Designing an antibody Fv against a transposase

The starting design was an antibody Fv that sat against a helical stretch of a transposase and an adjoining loop.

Target: MNGQINGHAIFENVRRYRGIASLYRQTAAFRPGQSWSLLEQAKDWEERALAELESYFASRADYTARLAA

Starting design: VH: EVQLQQSGPELVKPGASVKVSCKASGYTFTDYDIYWVKQSHGKSLEWIGYILLSPDLPSYNQKFKGKATLTVDKSSSTAFMHLNSLTSEDSAVYYCARYDYRTNNGMDYWGQGTSVTVSS VL: DIVLTQSPASLAVSLGQRATISCKASQSVIIGSTNYFNWYQQKPGQPPKLLIYAASTRASAIPARFSGSGSGTDFTLNIHPVQEEDAATYYCQQSRKTPLTFGGGTKLEIK

Predicted complex (target, then binder):
Amino acid sequence: MNGQINGHAIFENVRRYRGIASLYRQTAAFRPGQSWSLLEQAKDWEERALAELESYFASRADYTARLAA
Amino acid sequence: EVQLQQSGPELVKPGASVKVSCKASGYTFTDYDIYWVKQSHGKSLEWIGYILLSPDLPSYNQKFKGKATLTVDKSSSTAFMHLNSLTSEDSAVYYCARYDYRTNNGMDYWGQGTSVTVSS
Amino acid sequence: DIVLTQSPASLAVSLGQRATISCKASQSVIIGSTNYFNWYQQKPGQPPKLLIYAASTRASAIPARFSGSGSGTDFTLNIHPVQEEDAATYYCQQSRKTPLTFGGGTKLEIK
């Protein structure tokens, strides 16, 4: 039952995390002395978005494997 | 006159959390960033992170991600640092300091420090 | 991480003489022509106090006896003539690259 895996909330999180990363990158362009730290934060938010996607697809694969068993 | 007034000393047990406050006065709070620095007894200074005020964004030393959370309340001109899951290694004096990103003139005004002691 | 190595760890200097403190960075701290490098003074029970920023520019109200020099990776703080109130620990600090880092400190005593 795919209703146990809430893809809507996960993809909303992905969009939000990428929006936050974009704000860090835009801000870094105005702050040369802080740009390394801000870009590192942007990268961390992008990785968080990726982790949401990987968790979602791993959960779908596991759910499918259990149904087949 | 520029002033950063920090909350008082904390004596807590391992596993507890603390929230250190840093109230700014004498300048336009949103024109500057707030940096947080840790100093363990008899040791050098460690940068924890900073929080920007325009826009409102925290940035952390990777060593302190998961340990520290930086926030601000613009209506009260107060910055906060929350430390979770405290251990004896977290015992230190914690400072907030003001930073002007436009001039990159270092941390020009510092709070008086907040002593955090974690004892079992 | 950019490691800042201060030397000496401590020194004792006679009143009126010159104190020289070295700080070496493991990587360059320059962006463009600007050194993202600062010096702080800290007395017991007090927060650090900014002395020098951008390697060589004195902060507001800092006496001329404090001077900073160097660029890139090698930096020096000079105090001349040393006065009694200069007894403190001195820290270098870089903000070129995350994480921001401090030197280990140099304790200055007046003999």

All structures and outcomes here were computed, and none was tested by experiment. H: and L: mark the heavy and light chains, numbered sequentially along each, while target residues have no prefix.

CDR-H2 supplied much of the interface, lying against the helical residues L23, Y24, T27, S37, L38 and Q41. In the target's loop, R31 formed a salt bridge with H:D33, and Q34 made hydrogen bonds with H:D33, H:Y35 and H:Y50. Framework residues H:Q62 and H:K65 reached D44, and the light chain lay against G33, W36 and S37. Each step applied its swaps to the best design so far, called the working design.

The first step was H:Y50→T/H:Y101→W, and the variant was predicted to bind worse. In CDR-H2, H:Y50 had packed and hydrogen-bonded with both Q34 and S37, whereas the shorter threonine only grazed Q34. Hydrogen bonds from H:Y35 to Q34 and from H:S59 to the S37 backbone also disappeared. Tryptophan in CDR-H3 still packed against R31, so the lost reach at H:50 was the likelier cause.

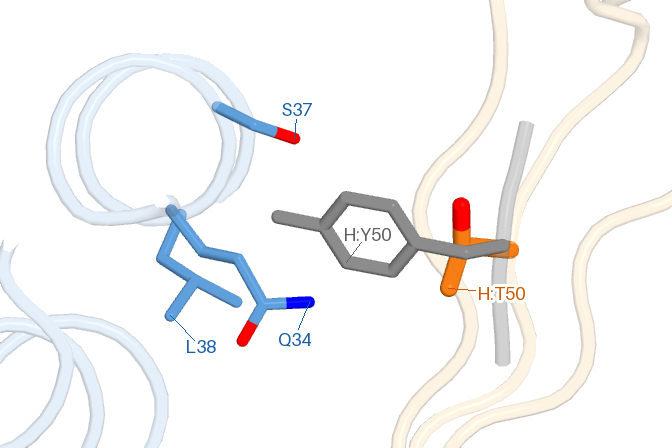
H:Y50→T near Q34, S37 and L38, with the old side chain gray, the new one orange and target residues blue. Throughout, dashed lines are the polar contacts of just the one model drawn; only those that persist from model to model count as bonds in the text.

Given H:P55→F/H:L57→F/H:Y99→I, the model expected greatly diminished binding. The proline and leucine had covered L23, Y24 and T27, while H:Y99 in CDR-H3 only brushed Q34. The variant could not be placed reliably, so its contacts were unknown. Two added rings may have crowded the helix, and replacing proline may have loosened CDR-H2.

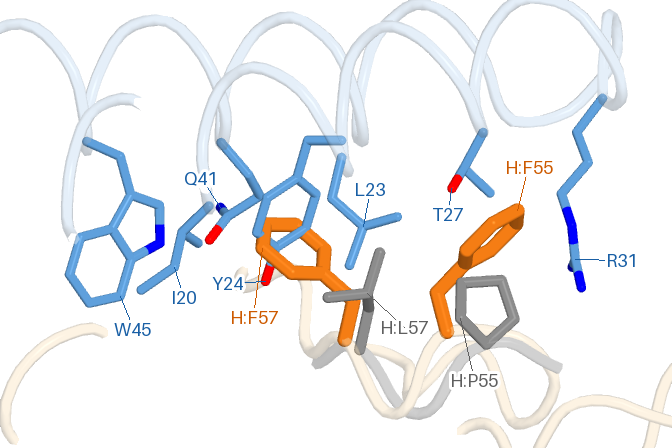
H:L57→F and H:P55→F near L23, Y24 and T27, with the variant laid onto the earlier pose.

Predicted affinity after H:S54→I/H:L57→V/L:T98→S stood below that of the working design. H:I54 kept the backbone hydrogen bond to R31, but the shorter H:V57 held Y24 and lost L23. In CDR-L3, serine retained threonine's packing on W36 and S37 and added a hydrogen bond to E40. The lost hydrophobic contact may have outweighed that gain.

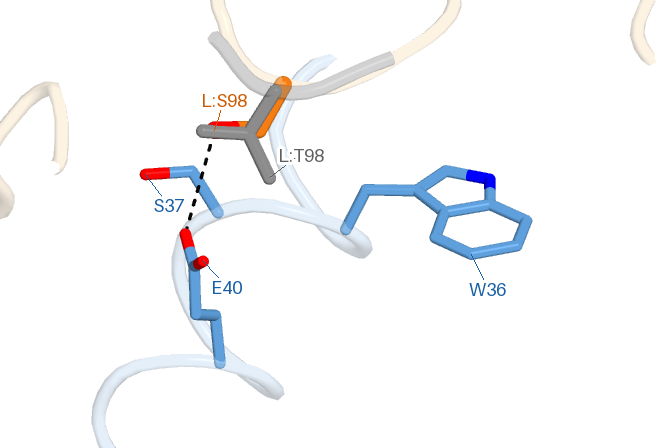
L:T98→S beside W36, S37 and E40.

The binder with H:Y35→F/H:Y99→F/H:Y101→W underperformed the working design in the prediction. Without its hydroxyl, H:35 in CDR-H1 could no longer hydrogen-bond to Q34. H:Y50 and H:S59 also lost their bonds to the target backbone, while the other new rings made much the same contacts as before. The polar network around Q34 thus appeared sensitive to small changes.

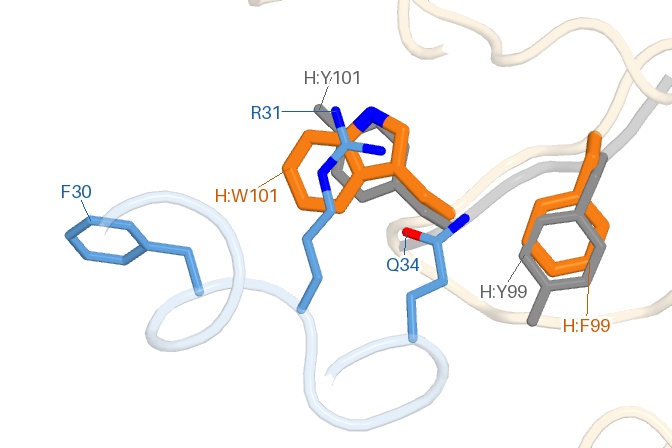
H:Y101→W and H:Y99→F near F30, R31 and Q34.

The H:L52→Y/H:Y101→N variant was predicted to bind far worse. H:L52 in CDR-H2 had packed against R31 and L38, and H:Y101 against R31. No dependable pose emerged. Tyrosine may have fitted the leucine's space poorly, and asparagine offered little of the flat surface that suits an arginine.

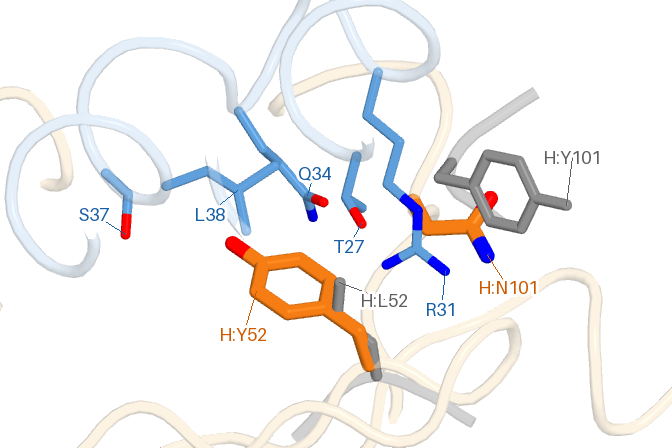
H:L52→Y and H:Y101→N near R31, Q34 and L38.

With H:Y99→N/L:Y36→F, expected binding fell sharply. H:Y99 had been marginal at Q34, and L:Y36 in CDR-L1 had rested on G33. The model found no convincing placement, and these modest contacts did not explain so large a drop.

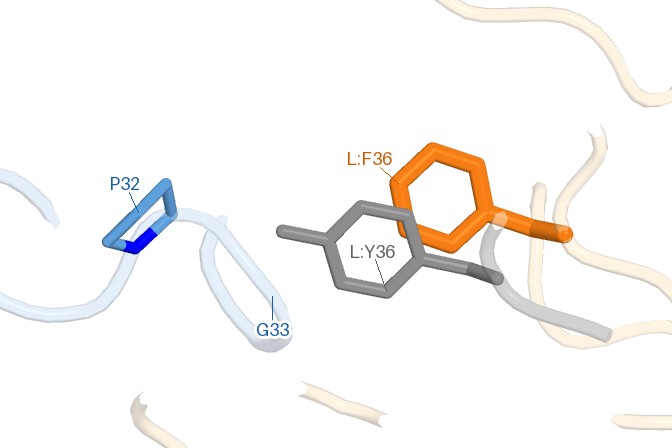
L:Y36→F beside P32 and G33.

Computed affinity after H:D33→L/L:K97→A stood far below that of the working design. Leucine could replace neither the CDR-H1 aspartate's salt bridge to R31 nor its hydrogen bond to Q34. Alanine removed the long CDR-L3 side chain that had lain against W36. The pose was uncertain, and either loss could have been responsible.

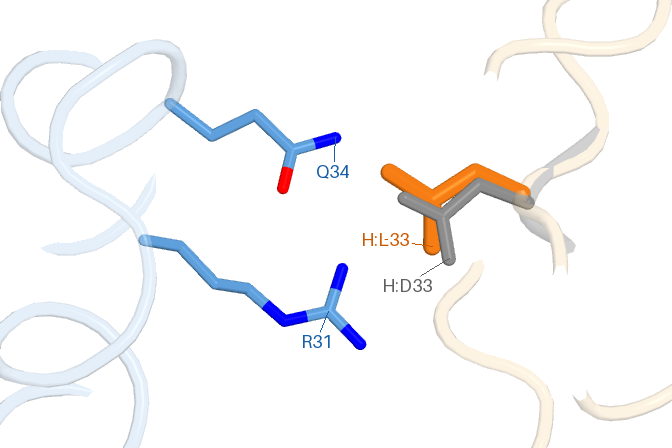
H:D33→L near R31 and Q34, with the variant laid onto the earlier pose.

The binder with H:L57→Y/L:Y36→E was predicted to trail the working design by a wide margin. Again, no trustworthy pose was found. A bulky ring had replaced the leucine on L23 and Y24, and a carboxylate had replaced the ring on G33. Glycine's exposed backbone can support a flat ring but offers no positive charge, which may have disfavored glutamate.

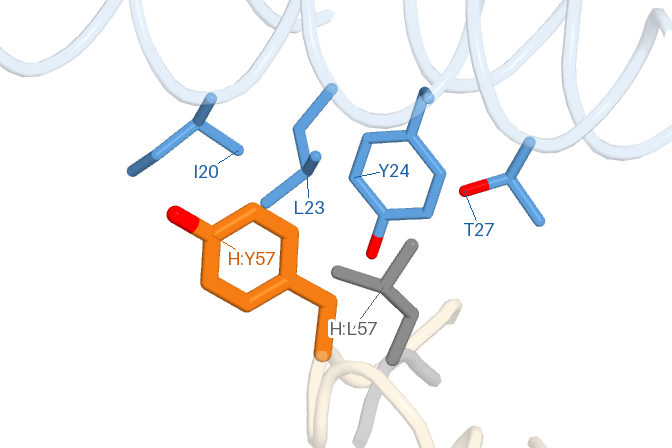
H:L57→Y near I20, L23, Y24 and T27.

The H:L52→F/H:L57→F variant was also expected to bind much worse. The leucines had covered R31, L38, L23 and Y24, but the variant had no reliable pose. Since both swaps preserved hydrophobicity, size or shape probably mattered at one or both positions.

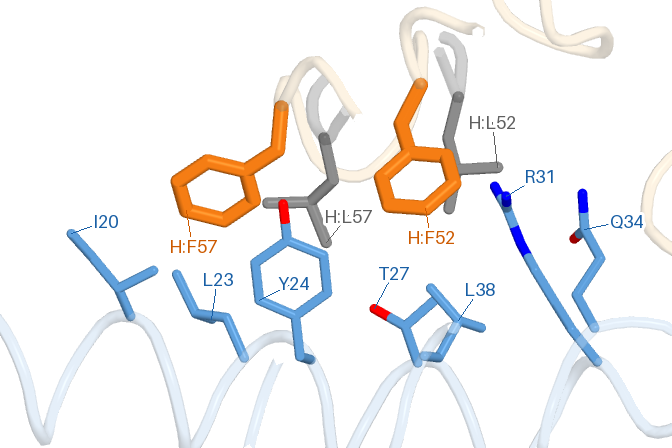
H:L52→F and H:L57→F near L23, Y24, R31 and L38.

Given H:L52→P/H:S54→K, the model expected diminished binding. Proline kept the contact with R31 but lost L38. H:K54 lost the backbone hydrogen bond to R31 and scarcely met that residue. H:Y50 and H:S59 also gave up hydrogen bonds to the Q34 backbone and to S37, respectively, suggesting that CDR-H2 had shifted.

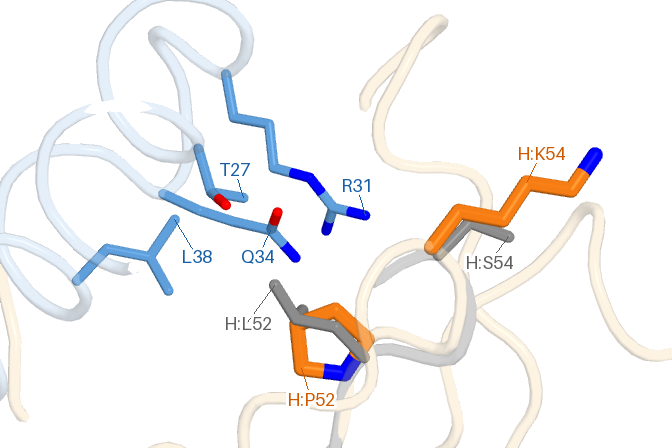
H:L52→P and H:S54→K near T27, R31, Q34 and L38.

Predicted affinity after H:D33→E/L:Y36→R/L:K97→R fell far short of the working design's. The original residues had engaged R31, Q34, G33 and W36, and the variant could not be positioned with confidence. Two swaps preserved charge but lengthened the side chain, perhaps spoiling the fit, while the third put a charge where a ring had packed.

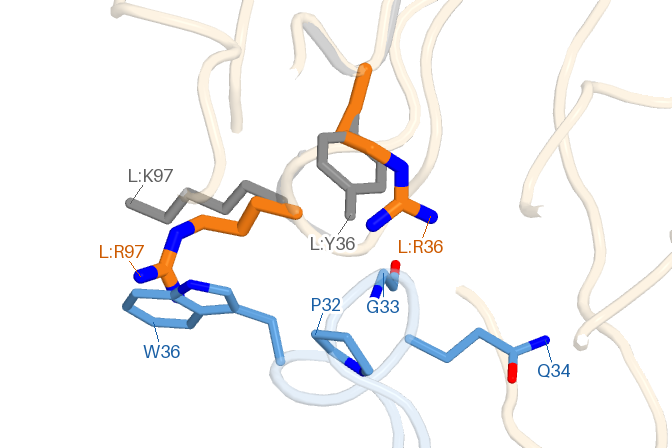
L:K97→R and L:Y36→R near P32, G33 and W36, with the variant laid onto the earlier pose.

The binder with H:S59→V/L:T98→S was predicted to outbind the working design, and replaced it. In CDR-H2, valine traded serine's hydrogen bonds to S37 for packing against S37 and L38, and kept the contact with Q41. L:S98 again hydrogen-bonded to E40. The gain came despite H:Y50 losing its Q34 backbone bond and S37 packing, and H:P55 losing T27. A small hydrophobic group plausibly suited this partly nonpolar patch, though neither swap was tried alone.

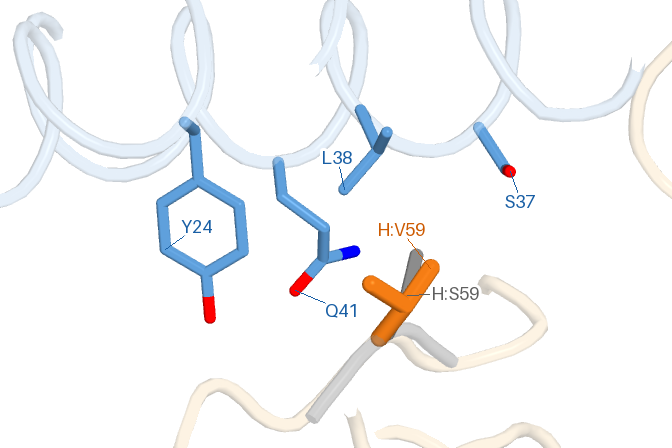
H:S59→V near Y24, S37, L38 and Q41.

The L:I31→L/L:S95→Q/L:R96→K variant was predicted to bind better, and became the working design. In CDR-L1, L:I31 had packed on P32, whereas leucine only skimmed P32 and G33. In CDR-L3, L:95 and L:96 remained at the fringes of G33 and W36. The contacts did not account for the improvement.

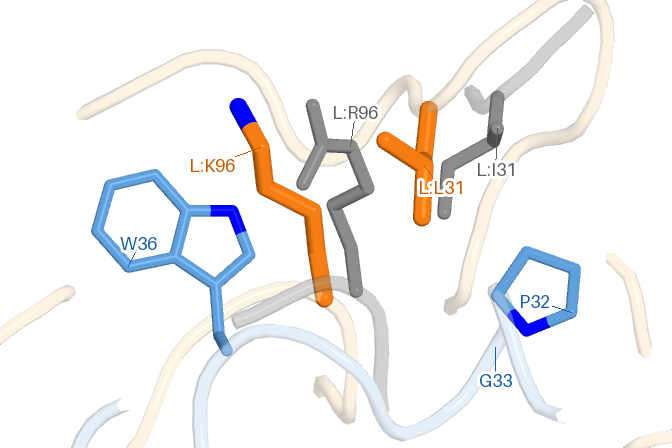
L:I31→L and L:R96→K near P32, G33 and W36.

Given H:L52→K/H:V59→A, the model expected weaker binding. Lysine packed against T27 and R31 but lost L38, and brought its positive charge close to that of R31. Alanine kept Q41 but no longer reached S37. Repulsion and reduced packing could both have contributed.

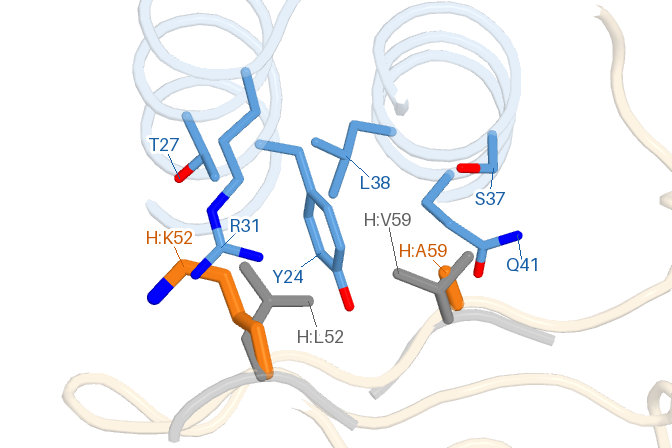
H:L52→K and H:V59→A near T27, R31, S37, L38 and Q41.

Computed affinity after H:Y35→S/H:Y101→W/L:S98→T stood far below that of the working design. H:S35 kept a hydroxyl but apparently lacked the reach to bond with Q34. Restoring threonine at L:98 removed the hydrogen bond to E40, while H:W101 still packed on R31. H:P55 regained T27, but H:V59 lost S37, and hydrogen bonds from the H:Y60 backbone to Q41 and from H:Q62 to D44 vanished. The disturbance therefore extended well beyond the swapped positions.

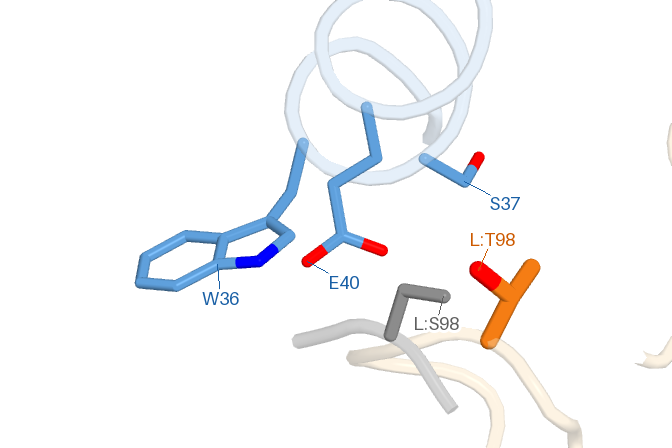
L:S98→T beside W36, S37 and E40.

The best design overall carried H:S59→V/L:I31→L/L:S95→Q/L:R96→K/L:T98→S. It was predicted to bind far better than the start, with moderate confidence in its interface.

Final design: VH: EVQLQQSGPELVKPGASVKVSCKASGYTFTDYDIYWVKQSHGKSLEWIGYILLSPDLPVYNQKFKGKATLTVDKSSSTAFMHLNSLTSEDSAVYYCARYDYRTNNGMDYWGQGTSVTVSS VL: DIVLTQSPASLAVSLGQRATISCKASQSVILGSTNYFNWYQQKPGQPPKLLIYAASTRASAIPARFSGSGSGTDFTLNIHPVQEEDAATYYCQQQKKSPLTFGGGTKLEIK

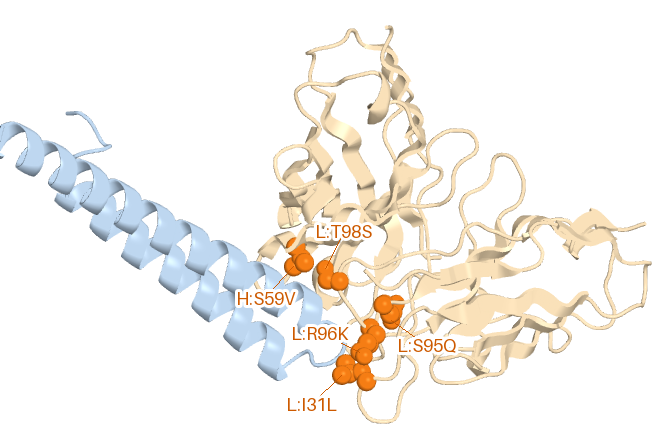
The final complex, with the target pale blue, the binder pale orange and side chains that differ from the start as orange spheres.

Because swaps always came in groups, the preferences at single positions remained inferences. Around R31 and Q34, the predictions favored a short acid at H:33 and tyrosines at H:35, H:50 and H:101. Along the helices, they favored medium aliphatic side chains: leucine at H:52 against R31 and L38, leucine at H:57 against L23 and Y24, and valine at H:59 against S37 and Q41, with proline kept at H:55. The favored design also retained H:Q62 and H:K65 facing D44, and used L:Y36 on G33, L:K97 on W36 and L:S98 to reach E40.

The predictions argued against aromatic rings at H:52 or H:57, positive charge close to R31, charged replacements for L:Y36, and shortening the tyrosines that hydrogen-bonded to Q34 or S37.